Antibody Fv mutations against CutA

The target is the bacterial divalent-cation tolerance protein CutA. The site spans helices, strands and loops, mixing aromatic and proline surfaces with charged side chains.

Target sequence: MLVCLVTAPHPEDAHRIARALVEERLAACVNVVPGVRSVYRWQGAVEEAGEVLLVVKTTRDRFPALRDRIAALHPYQVPEVVSLPVEDALAAYRVWVEESVAEAEPPREA

Starting Fv: VH: QVQLVQSGAEVKKPGASVKVSCKASGYTFTSADVHWVRQAPGQGLEWMGYINPKNGETKYNEKFRGKATMTSDTSASTAYMELSSLRSDDTAVYYCARLGFRQGGLAYWGQGTTVTVSS VL: DIVMTQSPSTLSASVGDRVTITCKASQDIEEYLAWYQQKPGKAPKLLISDADILQSGVPSRFSGSGSGTEFTLTISSLQPDDFATYFCQQYYSYPFTFGQGTKLEIK

A model of the two together, with the target as the first chain:
Amino acid sequence: MLVCLVTAPHPEDAHRIARALVEERLAACVNVVPGVRSVYRWQGAVEEAGEVLLVVKTTRDRFPALRDRIAALHPYQVPEVVSLPVEDALAAYRVWVEESVAEAEPPREA
Amino acid sequence: QVQLVQSGAEVKKPGASVKVSCKASGYTFTSADVHWVRQAPGQGLEWMGYINPKNGETKYNEKFRGKATMTSDTSASTAYMELSSLRSDDTAVYYCARLGFRQGGLAYWGQGTTVTVSS
Amino acid sequence: DIVMTQSPSTLSASVGDRVTITCKASQDIEEYLAWYQQKPGKAPKLLISDADILQSGVPSRFSGSGSGTEFTLTISSLQPDDFATYFCQQYYSYPFTFGQGTKLEIK
Repeated sequence: MLVCLVTAPHPEDAHRIARALVEERLAACVNVVPGVRSVYRWQGAVEEAGEVLLVVKTTRDRFPALRDRIAALHPYQVPEVVSLPVEDALAAYRVWVEESVAEAEPPREA
Repeated sequence: QVQLVQSGAEVKKPGASVKVSCKASGYTFTSADVHWVRQAPGQGLEWMGYINPKNGETKYNEKFRGKATMTSDTSASTAYMELSSLRSDDTAVYYCARLGFRQGGLAYWGQGTTVTVSS
Repeated sequence: DIVMTQSPSTLSASVGDRVTITCKASQDIEEYLAWYQQKPGKAPKLLISDADILQSGVPSRFSGSGSGTEFTLTISSLQPDDFATYFCQQYYSYPFTFGQGTKLEIK
């Protein structure tokens, strides 16, 4: 199980990305956290930005697809997409996460 | 360093169409959305939508859905906006623009393309 | 659509004056507001993002403040280069929308 941190420039894109990840079964859940102030160095200067943080819950198996999908949807030149391993979790929650990113039921036989 | 260079002014009759180009340089074209903004003579600015050059996905302001069609050519590092069924109230300056590095504001702008629709 | 209303529509001021331009949103947009400067025949120039973050290369006499529904752009000591039209813009939700503009003229 992984927790991924992703930032977005404003709530609309944060919600758009979050919704796509859940609908496409790349994430079980995405928390959308407003009010983030980011400080970073870019082209020799320290800059600031107001951002929205996405806290993404998924699995190790889904992460490559999740990462690539975020990069495709993201408005930034270099989007922040960082994964953290989950050391421990409520067992029922872990199962729910795994089930939520599992492939859809097989299509009915033709 | 980042530059957006647009095609030249256009004069069209009502009912025609026009395709405005926006050639990008100084960054990887597919890495950032291209936004389109219009400004009618003596008027304010209107956001028209954006295109994601990586995959061709678009978001339109509903006011311009069916009027504007946004495309891109990654081999030419160029975004396009086509306006169809032109009317006199489509007369405006049309800008392409993109966000700053990690910002929600439009930090980079093309020089604008004047489209004039007159009978 | 979120309506952005600027006041005043026109402002006459002298070099050295402190000027304030107001932008009001029709709903809570938190801090997701930008300010632009536009001179005749030129594209807009981004001055401020996120209500109060000054862009690189913009003179420190420019500042922004506000959150929610009311925002201000302040020029602390007006310079000749500052006579232009100013626009606010929300990017809280699509479609992005601009204020109608404030023309700052020499008195």

Numbering is sequential along each chain, without an antibody scheme. The heavy chain initially faces target A71–E80, Y40 and W42 and reaches T7 and E51, while the light chain covers target H10–D13, R37 and E48–G50. All structures and binding effects here are computed, not measured at the bench. The parent sequence is the best design at each step.

Mutant 1. As for heavy-chain F101M with light-chain I53Y, the binder ends up with worse predicted binding. In the parent sequence, F101 rests against target Y40, W42 and V78, and I53 against target R37, E48 and A49. The mutant cannot be placed reliably. Lost aromatic packing or crowding by tyrosine could be responsible, and neither mutation is kept.

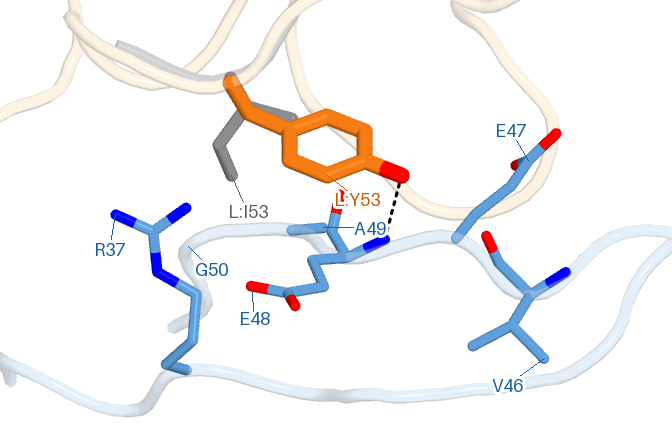
Light-chain I53Y, with the old side chain gray, the new one orange, and target residues including R37, E48 and A49 blue. Throughout, dashed lines are the polar contacts of just the one model drawn; the text follows the consensus of the predictions, so the two can differ.

Mutant 2. Checked in silico, light-chain F96W looks like a wash. Both rings lie against target H10, suggesting that this CDR-L3 position tolerates a larger aromatic without profiting from it. F96 stays.

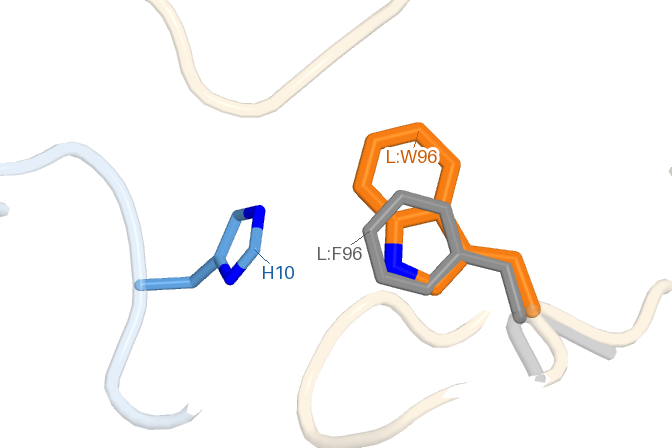
Light-chain F96W beside target H10.

Mutant 3. Provided heavy-chain R102W is present, the binder's hold is predicted to loosen greatly. This CDR-H3 arginine forms salt bridges with target E51 and E80, hydrogen-bonds to T7, and lies against Y40 and Y76. Tryptophan yields no dependable bound structure, probably because its ring cannot replace a positive charge between acidic residues. R102 stays.

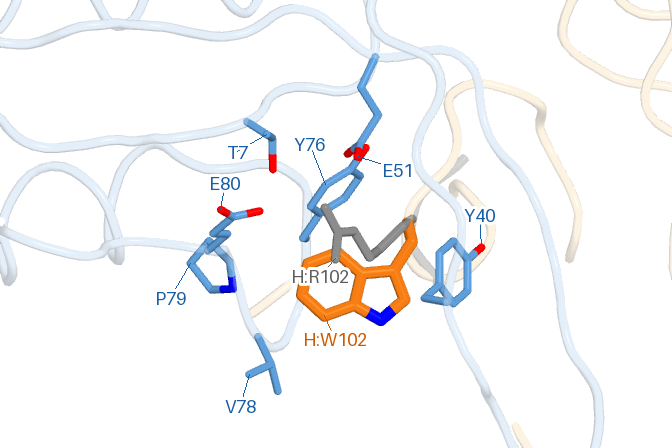
Heavy-chain R102W among target T7, Y40, E51, Y76 and E80.

Mutant 4. Light-chain D50I is likely beneficial for binding, as modelled against the parent sequence. This CDR-L2 position gives up a hydrogen bond to the backbone of target G50 but still packs there, and light-chain E31 gains a salt bridge with target R37. Isoleucine may be easier to bury than aspartate along this acidic strand. D50I is carried forward.

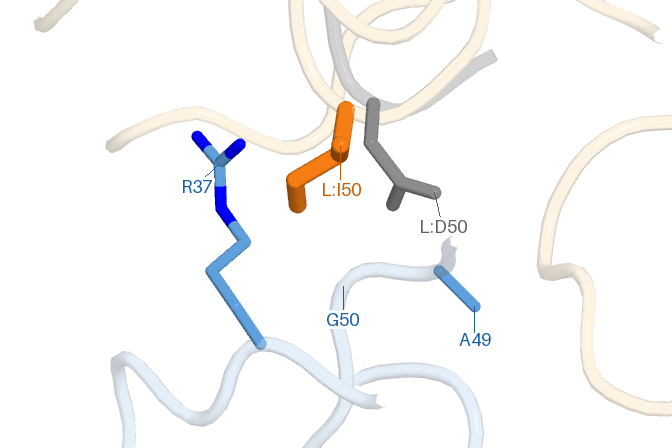
Light-chain D50I near target R37, A49 and G50.

Mutant 5. With heavy-chain R102I and light-chain S93R, predicted binding ends up far worse, and the bound arrangement is uncertain. S93 only grazes target E12, whereas R102 pairs with target E51 and E80, which isoleucine cannot do. Arginine loss is the likelier cause, although S93R is not tested alone. Both are dropped.

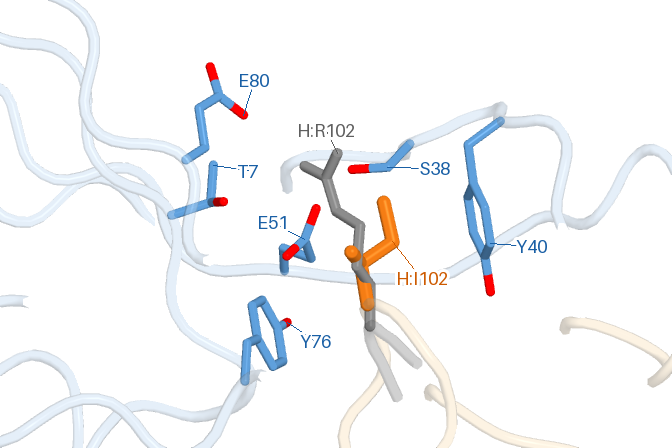
Heavy-chain R102I with target T7, Y40, E51, Y76 and E80.

Mutant 6. Checked in silico, heavy-chain D33Y with light-chain Y32W looks like an upgrade. Where D33 simply touches target P75, Y33 packs against H74 and P75 and hydrogen-bonds to R16 and the L73 backbone. W32 keeps tyrosine's contacts with target H10, P11 and V52 and extends to G50 and E51. The larger rings apparently outweigh the loss of heavy-chain Q103's hydrogen bonds to target Y40 and E48, though their separate contributions are unknown. Both enter the parent sequence.

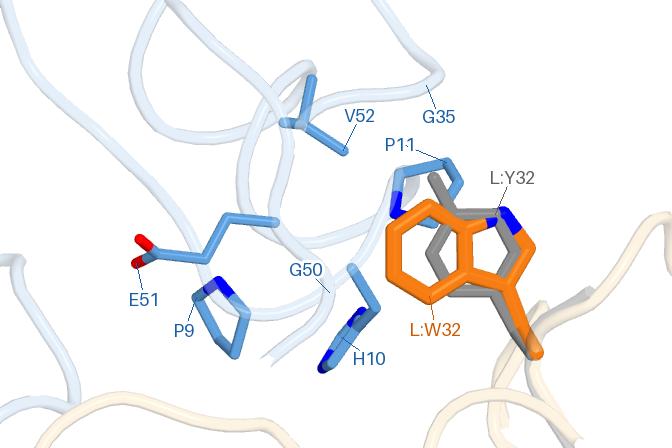
Light-chain Y32W with target H10, P11, G50, E51 and V52.

Mutant 7. Provided heavy-chain S31G/Q103S is present, the binder's grip is expected to stay about the same. G31 replaces packing against target Q77 with a hydrogen bond between backbones. S103 only brushes target A49, where glutamine packs, and heavy-chain L99 loses target P75. Gains and losses may cancel, and the parent sequence stands.

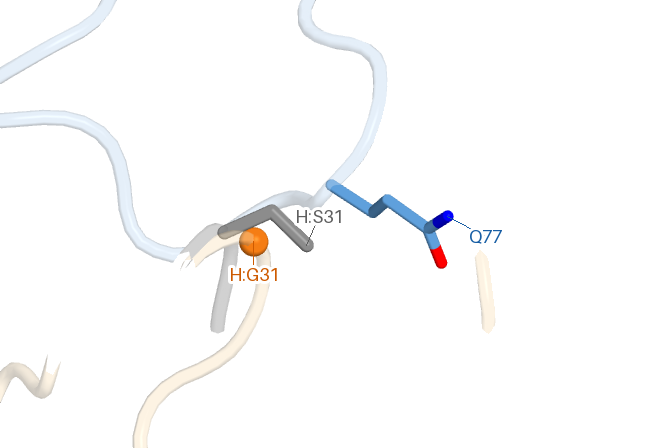
Heavy-chain S31G beside target Q77.

Mutant 8. Heavy-chain R102S with light-chain F96Y is predicted to be highly detrimental to binding. No trustworthy complex emerges. Serine lacks the reach and charge to bridge target E51 and E80, consistent with the other R102 replacements. Any effect of Y96's added hydroxyl near target H10 cannot be separated out. Neither is kept.

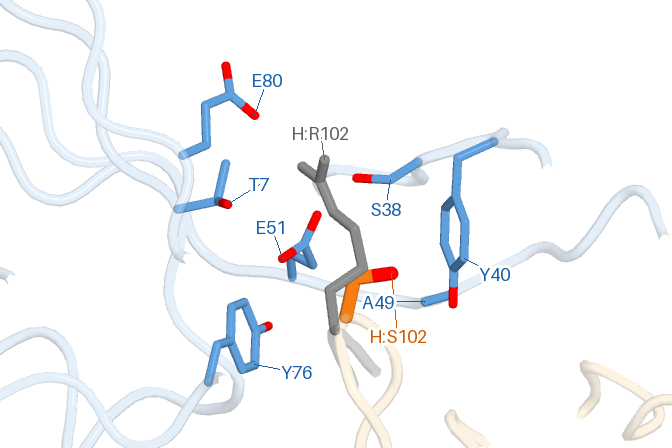
Heavy-chain R102S, laid onto the earlier design's pose, with target T7, Y40, E51, Y76 and E80.

Mutant 9. As for heavy-chain Y33L with light-chain Y94N, computed binding ends up far worse. In the parent sequence, Y33 hydrogen-bonds to target R16 and L73, while Y94 covers target H10, E12 and D13 and hydrogen-bonds to the latter two. The mutant's placement is unresolved, but the shorter side chains plausibly sacrifice both ring packing and polar reach. Both tyrosines stay.

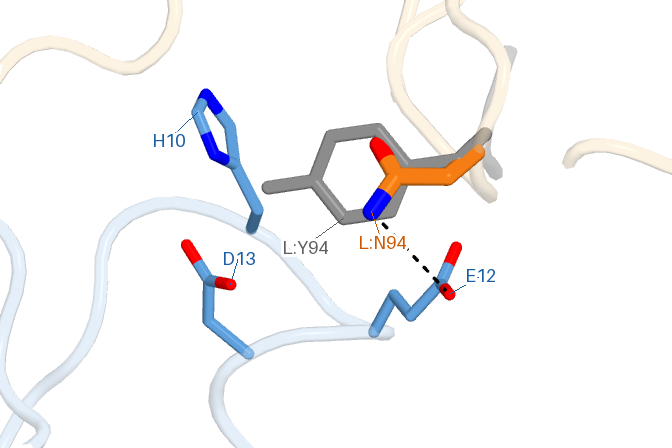
Light-chain Y94N near target H10, E12 and D13.

Mutant 10. Checked in silico, light-chain Y92K/Y94N looks like a downgrade. K92 barely reaches target P11, on which Y92 rests. N94 retains the backbone hydrogen bond to target E12 but loses tyrosine's packing and its bond to D13. Contacts also shift elsewhere, with light-chain W32 leaving target H10. This patch seems to prefer rings to flexible or small polar groups, and the pair is discarded.

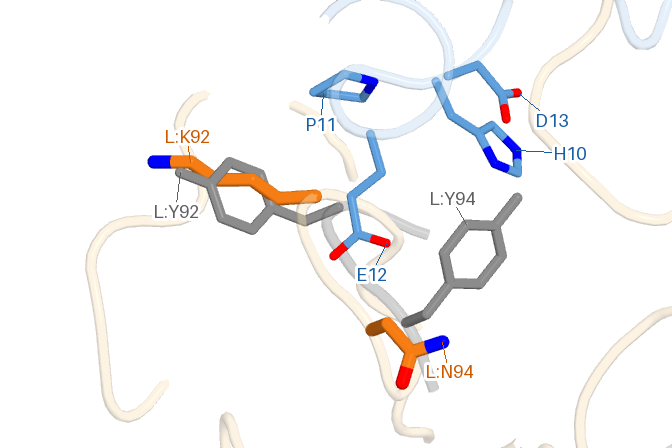
Light-chain Y92K/Y94N with target H10, P11, E12 and D13.

Mutant 11. With light-chain S93T present, the modelled hold is essentially unchanged. Threonine hydrogen-bonds to target E12, which serine hardly touches, and a backbone bond to E12 shifts from light-chain Y94 to Y92. The added bond may merely replace one with water. S93 stays.

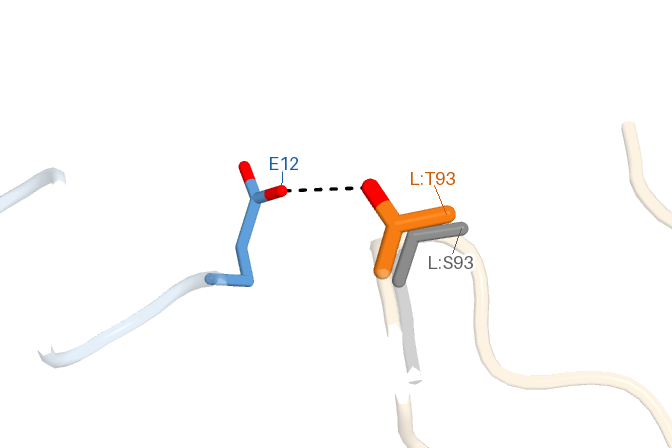
Light-chain S93T beside target E12.

Mutant 12. Relative to the parent sequence, light-chain I50L/F96I is computed to be strongly detrimental to binding. L50 preserves packing against target R37 and G50, but I96 loses phenylalanine's contact with target H10. Heavy-chain K54 and L99 also lose packing along target A71, A72 and P75. Since F96W is tolerated, removing the ring is a plausible cause, though I50L may contribute. Neither is kept.

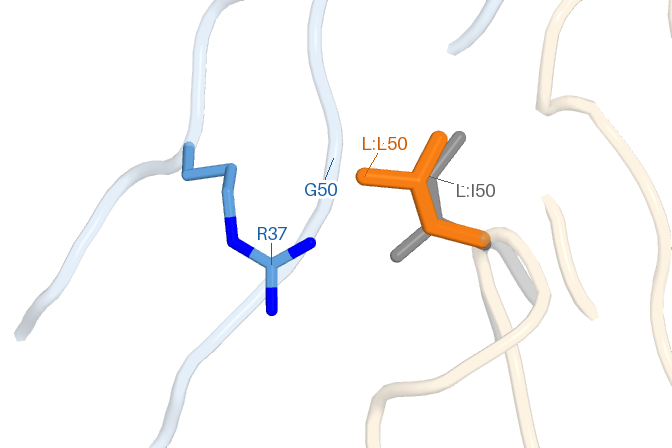
Light-chain I50L near target R37 and G50.

Mutant 13. With heavy-chain L99Y/G104M, the binder ends up binding far worse in the prediction. In the parent CDR-H3, L99 sits against target P9 and P75, and G104 skims P9. The mutant has no well-defined binding mode. Enlarging both residues may crowd this spot, or losing glycine may distort the loop. The parent sequence stands.

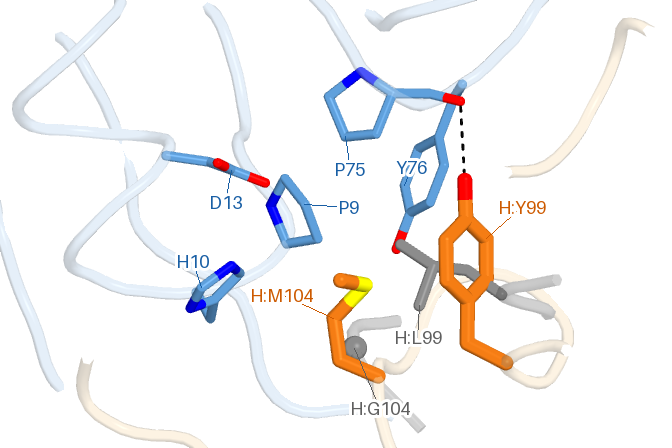
Heavy-chain L99Y/G104M with target P9, H10, P75 and Y76.

Mutant 14. Checked in silico, heavy-chain F29D/A32S looks like a large upgrade. Beforehand, F29 has no persistent target contact and A32 only brushes target P75. Now D29 and S32 both pack against target Q77, with D29 adding a backbone hydrogen bond, while heavy-chain S31 and R98 lose their Q77 contacts. Heavy-chain Y27 reaches target W42, and heavy-chain K54 gains hydrogen bonds to the backbones of target A71 and Y76. This spread suggests that CDR-H1 resettles, although neither mutation can be credited alone. Both are carried forward.

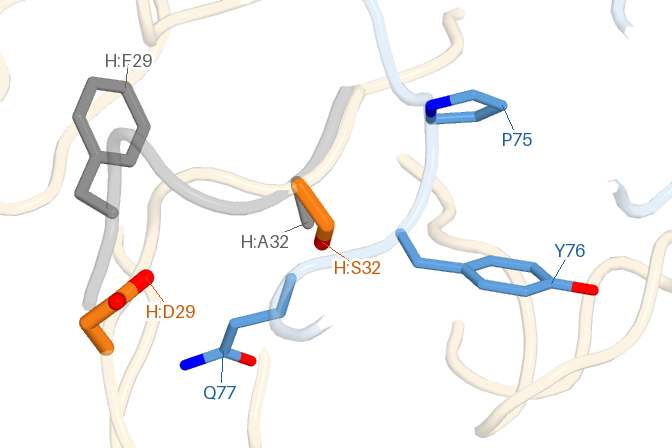
Heavy-chain F29D/A32S near target P75, Y76 and Q77.

Mutant 15. Provided light-chain W32Q/I53L is present, the binder's hold is expected to loosen. Of tryptophan's broad footprint, Q32 retains only target P11. L53 still meets target E48 and A49 but loses R37. New hydrogen bonds from heavy-chain N55 and Q103 apparently fail to repay the lost packing, and neither mutation is kept.

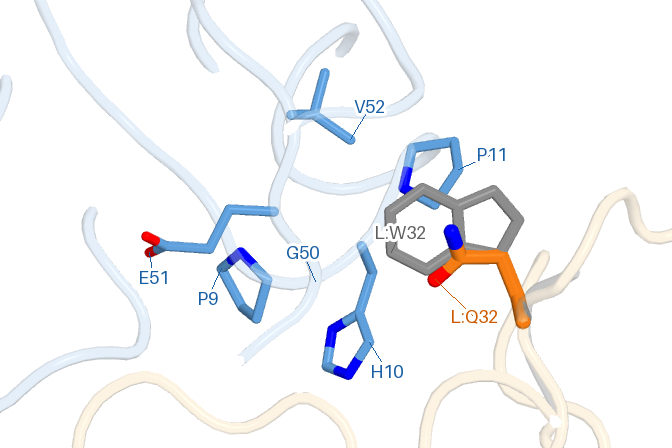
Light-chain W32Q with target H10, P11, G50, E51 and V52.

The best design is mutant 14, carrying heavy-chain F29D/A32S/D33Y and light-chain Y32W/D50I. It is predicted to bind far better than the starting Fv, with a confidently modelled interface.

Final Fv: VH: QVQLVQSGAEVKKPGASVKVSCKASGYTDTSSYVHWVRQAPGQGLEWMGYINPKNGETKYNEKFRGKATMTSDTSASTAYMELSSLRSDDTAVYYCARLGFRQGGLAYWGQGTTVTVSS VL: DIVMTQSPSTLSASVGDRVTITCKASQDIEEWLAWYQQKPGKAPKLLISIADILQSGVPSRFSGSGSGTEFTLTISSLQPDDFATYFCQQYYSYPFTFGQGTKLEIK

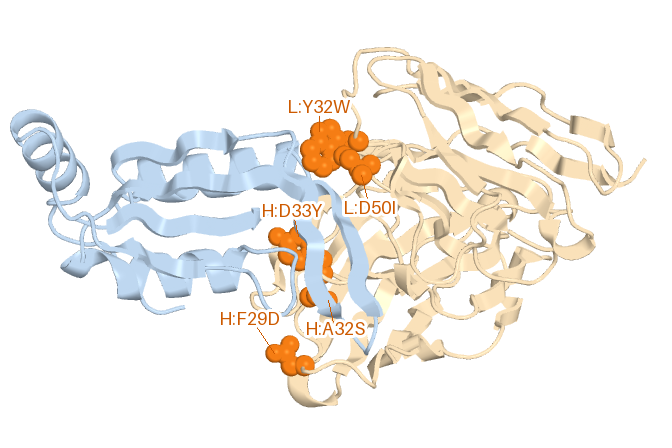
The final complex, with the target pale blue, the binder pale orange, and side chains that differ from the start as orange spheres.

On the heavy chain, the predictions favor arginine at 102, pairing with target E51 and E80, beside an aromatic F101 against target Y40 and W42. They also favor tyrosine at 33, offering a ring to target H74 and P75 and a hydrogen bond to R16, and the small polar D29/S32 pair at target Q77.

On the light chain, they favor a broad aromatic at 32, isoleucine over aspartate at 50, and retention of I53 near target R37, which also pairs with light-chain E31 and D52. Rings at light-chain 92, 94 and 96 appear to suit target H10–D13. Many of these preferences rest on paired mutations and remain tentative individually. The predictions argue against replacing heavy-chain R102, enlarging heavy-chain 99 and 104 together, or stripping rings from the interface, and an extra hydrogen bond alone need not improve modelled binding.